Scientist: Which surface of the target, the tRNA-modifying enzyme MiaA from Bacillota, does this 63-residue minibinder cover? These are the two chains.
Target: MVHADKITSLKQEKKRIFIVGPTGVGKSALALHLAKDLQGEILSLDSMQIYRGMDIGTAKATIEEQHIVPHHLLDIAEPSERYTVADYQRDAEKAEDKVFARGKLPIFVGGTGLYLNALLMNYQFSGMDTTSSWRSVLEEEYRKDQGIALYQELTLHDPETAKRLTPNDKPRLLRAVEILRRTGQAPSLLRRDRENETWKSLVLVLSLPREQLYEAINARVLRMVDAGLAREVHALIHQGVPPESQAMRAIGYREYVWYFRGLLTEEETIRLIQRASRQYAKRQYTWYRKTKEALWIEEENPKKRIERAKQEILAFLNVKQ
Starting binder: MKPFSDEYDDNPEVTAIIYQFLEAIDAMKDEPFEELKRRKRDGEVTFDQRYEEFERLKRELGY

The predicted pose of the binder on its target:
Amino acid sequence: MVHADKITSLKQEKKRIFIVGPTGVGKSALALHLAKDLQGEILSLDSMQIYRGMDIGTAKATIEEQHIVPHHLLDIAEPSERYTVADYQRDAEKAEDKVFARGKLPIFVGGTGLYLNALLMNYQFSGMDTTSSWRSVLEEEYRKDQGIALYQELTLHDPETAKRLTPNDKPRLLRAVEILRRTGQAPSLLRRDRENETWKSLVLVLSLPREQLYEAINARVLRMVDAGLAREVHALIHQGVPPESQAMRAIGYREYVWYFRGLLTEEETIRLIQRASRQYAKRQYTWYRKTKEALWIEEENPKKRIERAKQEILAFLNVKQ
Amino acid sequence: MKPFSDEYDDNPEVTAIIYQFLEAIDAMKDEPFEELKRRKRDGEVTFDQRYEEFERLKRELGY
């Protein structure tokens, strides 16, 4: 149990705790155990769990789980709304302040790398290693579709910068997306003379052997289908959520839109969701490998995993066990 | 149904082609799309045939 006086000092020390990993790795179950043990509350670090009505396909905490441990940053936007990383940072800071005010330990839990980087607040570009792998990742992504996806990402989070260029302006596009991804800040909003609030962060990255992770991902997709993912997507369409919206492009939702339009059988739909989910998990780990604050937890046994994560959190908080 | 086979289960390039195909078909006006849906209903069109049609459409559209 973390004492309330220690929690108050953590806010003053600007310390943050993150539990990250792909869906299916077991981060939610781990986070629930830790939050109960440490008198914590969970702040979602997920760009899709913010949307009302997108529950099954995003693996959003159930109402029952939310009653065990308070969860924040769920159901805070409509699926048709534009919601940027800047909006997330603002809402996350407000929720974090409320959790501290309740004398509880804020624990960020999720997989969205852009949101992670926004809260890490690493704004330094000078002195950075010149062999950064961000450029090579962006070059490969650009090659696949001549920059269309990168331009869409920039347009979502920084429309002011996006309107001054086109996908064909490769140097400017790649630079803008690089800034966005590395800092979590829209290039148009990034201030060069701002006071840097330096946060000391513990980023626990959960991993499993590849084969075990992929089996868990595939099984989880089947459980989502059994739980009614098709009905959830149908309801969103019936409510008038545009299929082109950012929310509806999420894994699980995009494929079921194509299913309802007659382009896929359900078997094909499920297989694509499983493939996309495994491929997304790989990209998430590529992202986390660029995170200097990352501490990798490779323990496979659930009880040992919880104990290892708890030990690391308590050490980070300077709390004697 | 070769691109959906287990052989390509972890091949991101095949997955990307499938997504590009679906996005292109979904964005088109109805006429070639309605014909594909009719043939699929009747069991006349395999995934390989849909994939060949996608390659043809890519060439016609300049991709």

Colleague: It covers a mostly helical face with two characters. One part is rich in positive charge: the target's R143, R210, R271, R275 and R278. The other is greasier, with the target's W258 and L272 on helices and L263 and L264 on a loop. The binder's N-terminal loop lays D6, D9 and D10 against the arginines, and its helix 1 places I18, Y19 and L22 over the greasy part. Both the structures and the outcomes we'll discuss are computed predictions of the interface, not measurements of affinity, so whether any of these designs really binds is unknown.

Scientist: Start with trial 1, in helix 1 of the binder. Tell me what V14M does to affinity for the target.

Colleague: It's predicted to lower it, so V14 stays. In the starting design V14 only grazes the target's R275, and the model doesn't place M14 reliably enough to read its contacts. Methionine is longer and more flexible than valine, which may suit this spot less well, but the contacts don't settle the reason.

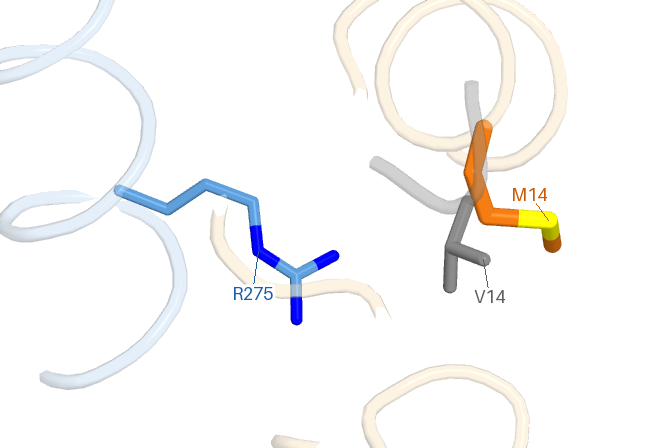
Close-up of V14M, with the old side chain in gray, the new one in orange and the target's R275 in blue. Only one of the repeated predictions is pictured each time, with dashes for its possible hydrogen bonds; the text goes by what most predictions agree on, which may be fewer bonds.

Scientist: Trial 2 makes two replacements further along the same helix. What's the verdict on Y19W/L22A?

Colleague: Unfavourable, with weaker predicted binding, and neither is kept. Y19 hydrogen-bonds to the target's E255 and packs against E255, W258 and L272. L22 packs against the target's W258, L263 and L264. The variant's own contacts can't be read with confidence. Alanine is much smaller than leucine, so lost greasy contact is a plausible part of the cause, but the pair can't be separated.

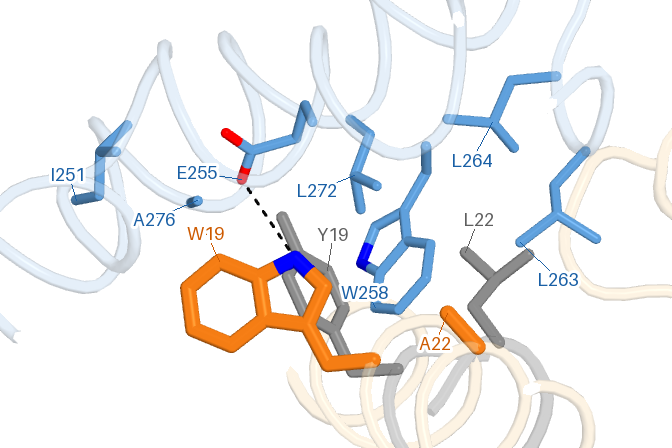
Close-up of Y19W/L22A, with the target's I251, E255, W258, L263, L264, L272 and A276 drawn.

Scientist: Trial 3 combines P3F in the N-terminal loop, K29N in a later loop and F54Y in helix 3. Does P3F/K29N/F54Y undermine what the current lead already does well against the target?

Colleague: No, it builds on it: predicted binding is far better, and all three replacements are carried forward. Yet the contacts at these positions hardly change. Residue 3 keeps its backbone hydrogen bond to the target's R275, and positions 29 and 54 have no steady target contact before or after. Elsewhere, the binder's K37 and K40 now pack on the target's L263, and F47 on L264. In exchange, F4 loses its backbone hydrogen bond to R275 and L22 its packing on L263. That modest reshuffle doesn't explain so large a gain, and the trial can't say which replacement matters.

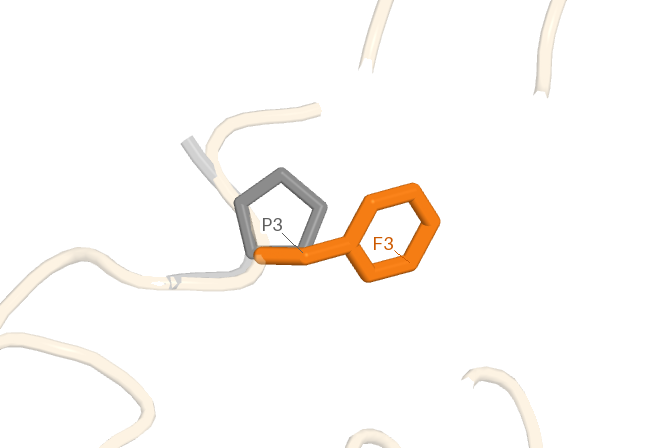
Close-up of P3F, where no target residue is close enough to be drawn.

Scientist: Trial 4 is a subtle one in helix 1, swapping one greasy residue for another of the same size. I18L: keep or toss, binding-wise?

Colleague: Toss; predicted binding worsens by a large margin. Both I18 and L18 pack on the target's L272, so the greasy contact survives. What differs is where the side chain branches, and the likely inference is that this spot is sensitive to shape. Around it, S5 loses its backbone hydrogen bond to the target's R275, while D26 and K40 lose packing on L263. T15 gains packing on R275. I18 stays.

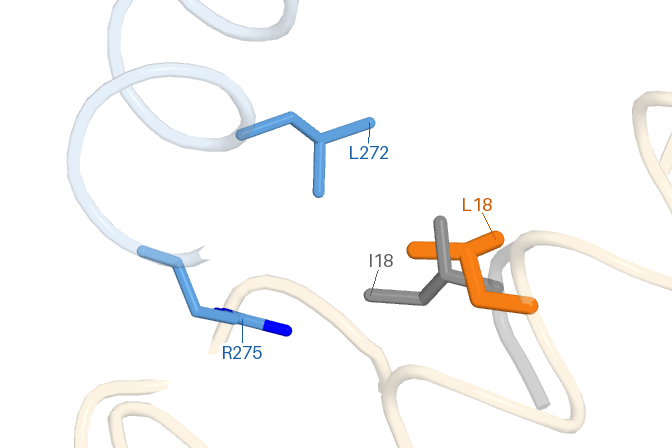
Close-up of I18L, with the target's L272 and R275 drawn.

Scientist: Trial 5 returns to that position and adds a second replacement one and a half turns along. Tell me what I18S/E23H does to affinity for the target.

Colleague: It lowers it, again by a large predicted margin, and the current lead stands. I18 packs on the target's L272, while E23 forms a salt bridge with the target's R254 and packs on W258. The model gives no trustworthy new contacts for either residue. Serine is small and polar, and histidine lacks glutamate's negative charge, so both changes plausibly cost something. The trial doesn't divide the blame.

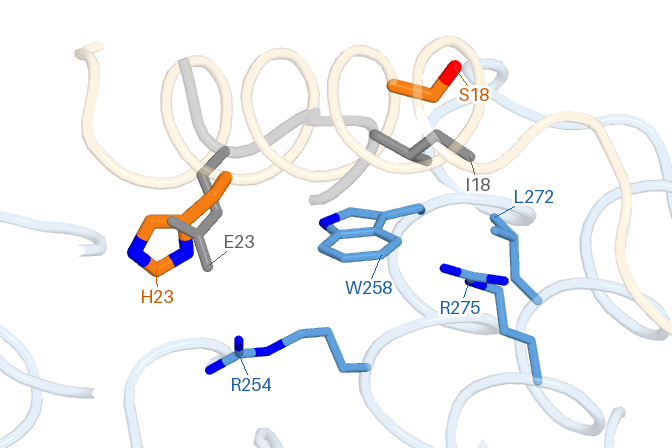
Close-up of I18S/E23H, with the target's R254, W258, L272 and R275 drawn.

Scientist: Trial 6 goes back to the N-terminal loop, with one large aromatic replacing another. What's the verdict on F3W?

Colleague: Unfavourable, with weaker predicted binding, so F3 remains. W3 keeps the backbone hydrogen bond to the target's R275. Further away the changes are mixed. K37 and K40 lose packing on the target's L263, and F47 trades packing on E268 for a backbone hydrogen bond to it. E44 gains packing on T265, and R50 gains a hydrogen bond to the backbone of G262. Tryptophan's extra bulk may shift the binder slightly, but these contacts don't prove it.

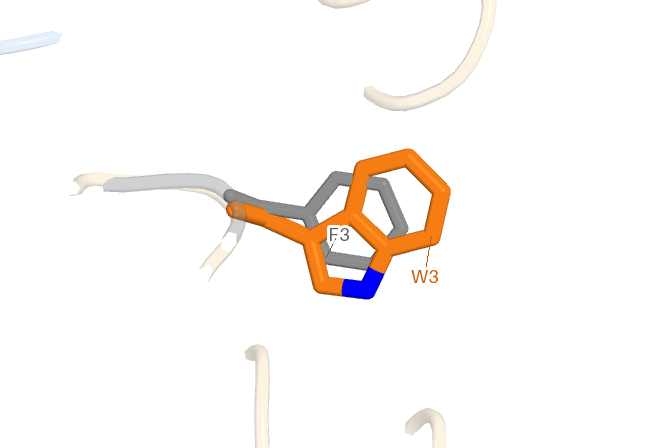
Close-up of F3W, where no target residue is close enough to be drawn.

Scientist: Trial 7 changes one loop residue and two at the start of helix 1. Does D9W/V14D/T15S undermine what the current lead already does well?

Colleague: Yes, it undermines it, and predicted binding is far weaker. D9 is a busy residue, with salt bridges to the target's R271, R275 and R278 and a backbone hydrogen bond to R278. T15 hydrogen-bonds to and packs on the target's Q279, while V14 scarcely meets R275. The variant's placement is too uncertain to list new contacts. Tryptophan has no negative charge to offer three arginines, which is a reasonable suspect, though the three replacements came together. None is kept.

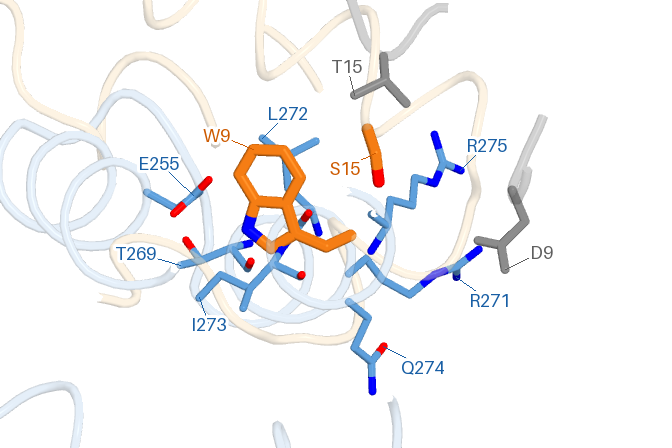
Close-up of D9W and T15S, the variant laid onto the earlier design's pose, with the target's E255, T269, R271, L272, I273, Q274 and R275 drawn.

Scientist: Trial 8 is a single replacement in helix 3. F47H: keep or toss, binding-wise?

Colleague: Toss; binding is predicted to be far worse. F47 packs on the target's L264 and E268, whereas H47 packs on G262 instead. K40 also loses its packing on L263. Histidine is smaller and more polar than phenylalanine, so it is probably a poorer partner for a leucine. F47 stays.

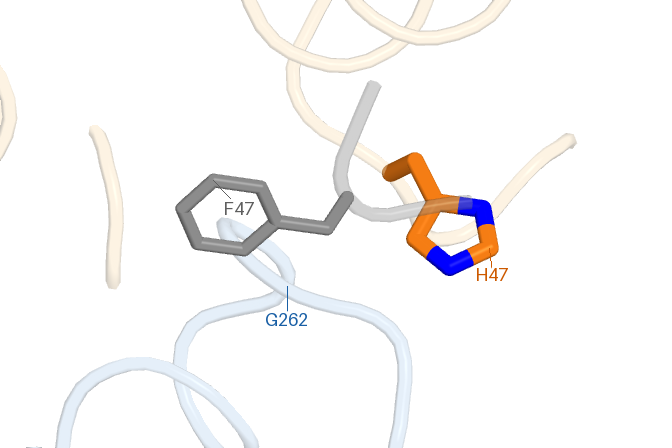
Close-up of F47H, the old binder laid onto the new pose, with the target's G262 drawn.

Scientist: Trial 9 is in helix 2, where a charged side chain becomes a greasy one. Tell me what K40M does to affinity for the target.

Colleague: It's predicted to raise it, so M40 joins the current lead. Locally, contact shrinks: K40 packs on the target's L263, L264 and T265 and hydrogen-bonds to the backbone of L264, while M40 packs only on L263. K37 also loses its packing on L263. The gains lie elsewhere, in salt bridges from E23 to the target's R249 and from R50 to E268. A positive charge paired with E268 may be part of the benefit.

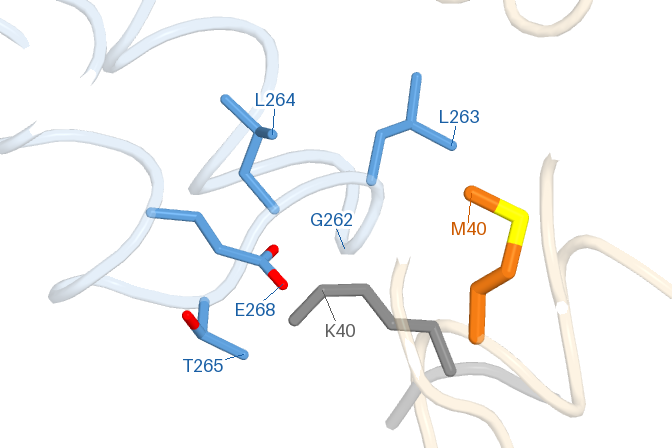
Close-up of K40M, with the target's G262, L263, L264, T265 and E268 drawn.

Scientist: Trial 10 has two loop replacements and one in helix 1. What's the verdict on F4N/D9A/L22Y?

Colleague: Unfavourable, with weaker predicted binding; all three are dropped. F4 packs on the target's E268, R271 and L272 and makes a backbone hydrogen bond to R271, but N4 just brushes R271. A9 keeps the backbone hydrogen bond to R278 and loses every salt bridge D9 had. Y22 holds L22's packing on W258 and L264 and adds L263. Losing a greasy ring and a negative charge is the likelier cost, though nothing here isolates either.

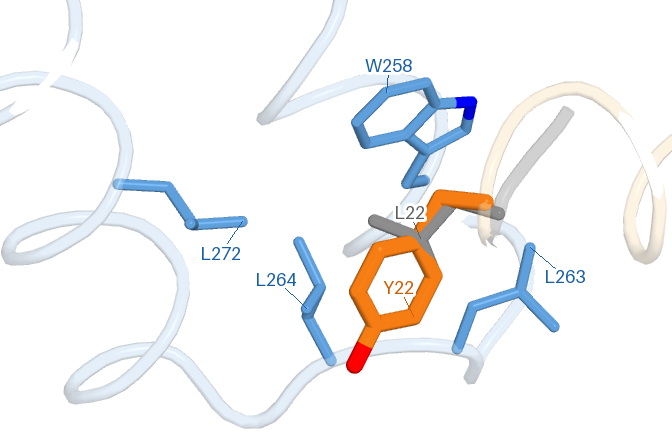
Close-up of L22Y, with the target's W258, L263, L264 and L272 drawn.

Scientist: Trial 11 puts larger side chains along helix 1. Does P12Q/L22Y/I25F undermine what the current lead already does well?

Colleague: Yes, it undermines it, with far weaker predicted binding. Oddly, all three positions gain contact. Q12 hydrogen-bonds to the target's K144 and packs on Q279, which P12 merely skims. Y22 adds packing on L263, and F25 packs on L263 where I25 hardly reaches it. The added bulk may crowd the interface, but the contacts themselves don't explain the loss. The current lead is unchanged.

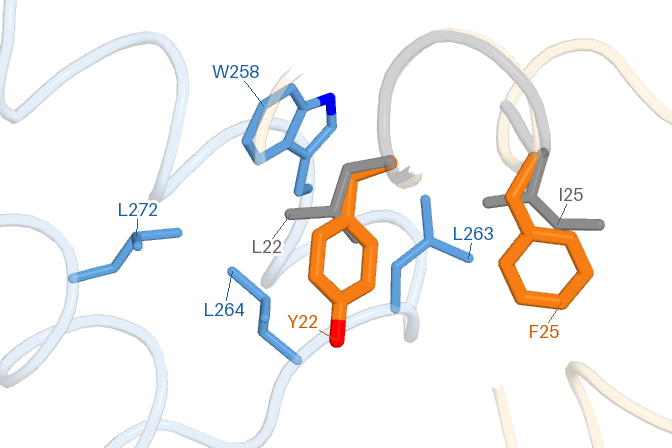
Close-up of L22Y/I25F, with the target's W258, L263, L264 and L272 drawn.

Scientist: Trial 12 lengthens an acid in the loop and puts lysine back in helix 2. D6E/M40K: keep or toss, binding-wise?

Colleague: Toss; predicted binding is far worse. D6 forms a salt bridge with the target's R271, and E6, with the same charge on a longer side chain, has little contact with it. M40 packs on L263, while K40 finds no steady partner this time. D9 also loses its salt bridge with R278, E23 its one with R249, and R41 its packing on G262. Weakened charge pairing fits the result, but the two replacements can't be told apart.

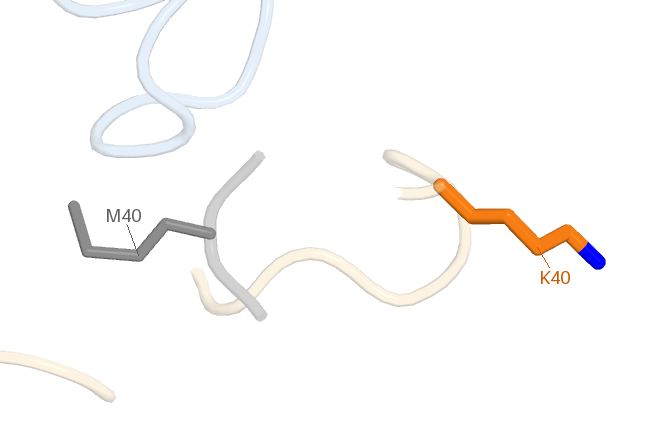
Close-up of M40K, the old binder laid onto the new pose, where no target residue is close enough to be drawn.

Scientist: Trial 13 pairs a loop replacement with one that adds a negative charge in helix 1. Tell me what S5Y/T15D does to affinity for the target.

Colleague: It's predicted to lower it, and S5 and T15 stay. D15 does gain a salt bridge with the target's R275 and keeps a hydrogen bond to Q279, but it loses T15's packing there. S5 gives up its backbone hydrogen bond to R275, as Y5 only skirts R271. E23 loses its salt bridge with R249. Perhaps the bulky tyrosine disturbs the loop, outweighing the new charge pair, but the trial doesn't separate them.

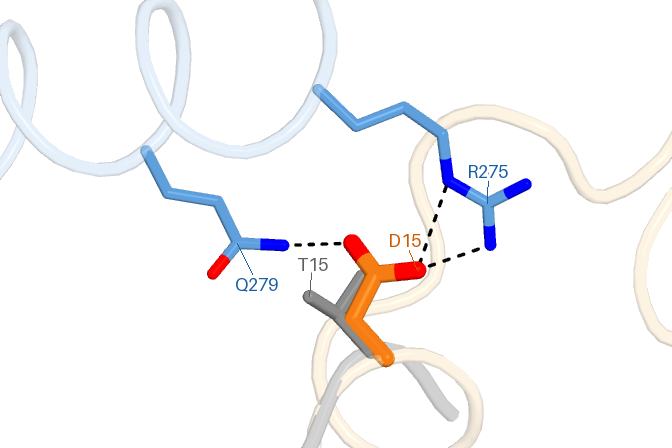
Close-up of T15D, with the target's R275 and Q279 drawn.

Scientist: Trial 14 restores lysine in helix 2 and changes an arginine in helix 3. What's the verdict on M40K/R50M?

Colleague: Favourable: predicted binding improves, and both replacements are carried forward. R50 has a salt bridge with the target's E268 and a hydrogen bond to the backbone of L263; M50 makes only slight contact with L263. K40 takes over the salt bridge with E268 and packs on L263, as M40 did. P12 gains packing on Q279, and L22 and K37 on L263, while F47 loses E268. The positive partner for E268 seems to have moved rather than vanished, which may be why the swap is tolerated. The gain belongs to the pair.

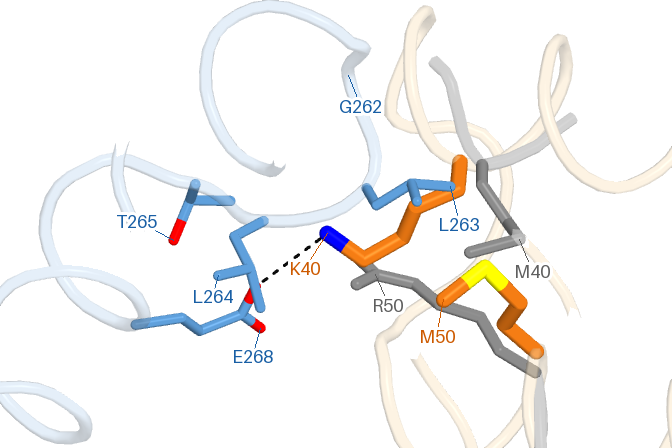
Close-up of M40K/R50M, with the target's G262, L263, L264, T265 and E268 drawn.

Scientist: So which design is the overall best, and how does it differ from the start?

Colleague: The design from trial 14, predicted to be far better than the start. It carries P3F, K29N, R50M and F54Y, with position 40 back to its original lysine.
Final binder: MKFFSDEYDDNPEVTAIIYQFLEAIDAMNDEPFEELKRRKRDGEVTFDQMYEEYERLKRELGY

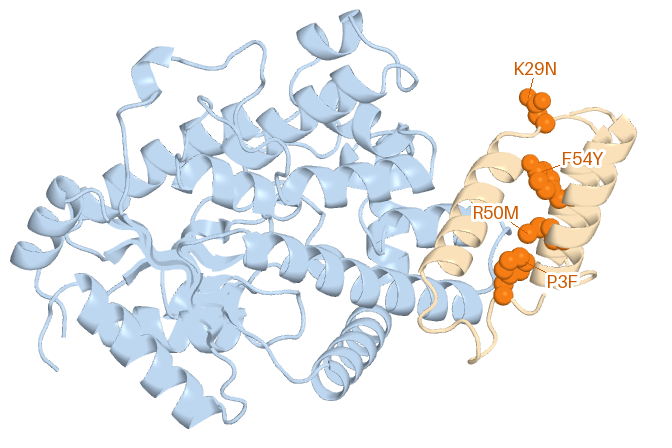
The whole final complex, with the target in pale blue, the binder in pale orange and the side chains that differ from the start as orange spheres.

Scientist: What does this target want from a binder, then?

Colleague: The predictions favor negative charge facing the arginines. D6, D9 and D10 in the loop, and E13, E23 and D26 in helix 1, all form salt bridges in the final model. Replacements at 6, 9 and 23 appear only in losing combinations, so the case for each is suggestive. E13 also sits near the target's E140, a like charge that no trial addresses.

The greasy patch favors a close fit. I18 is best left alone, since even leucine is predicted to cost a lot. F47 should stay a greasy aromatic, as histidine alone does badly. Y19 and L22 cover W258 and its neighbors, though their replacements were never tested singly. At position 3, phenylalanine is predicted to beat tryptophan, but its advantage over proline is tied up with two other changes.

Position 40 depends on its surroundings: methionine helps beside R50, and lysine works beside M50. Keeping one positive group near E268 fits both. The main things to avoid are stripping acids from the arginine side, putting small or polar residues on the greasy side, and assuming that more contacts mean tighter predicted binding.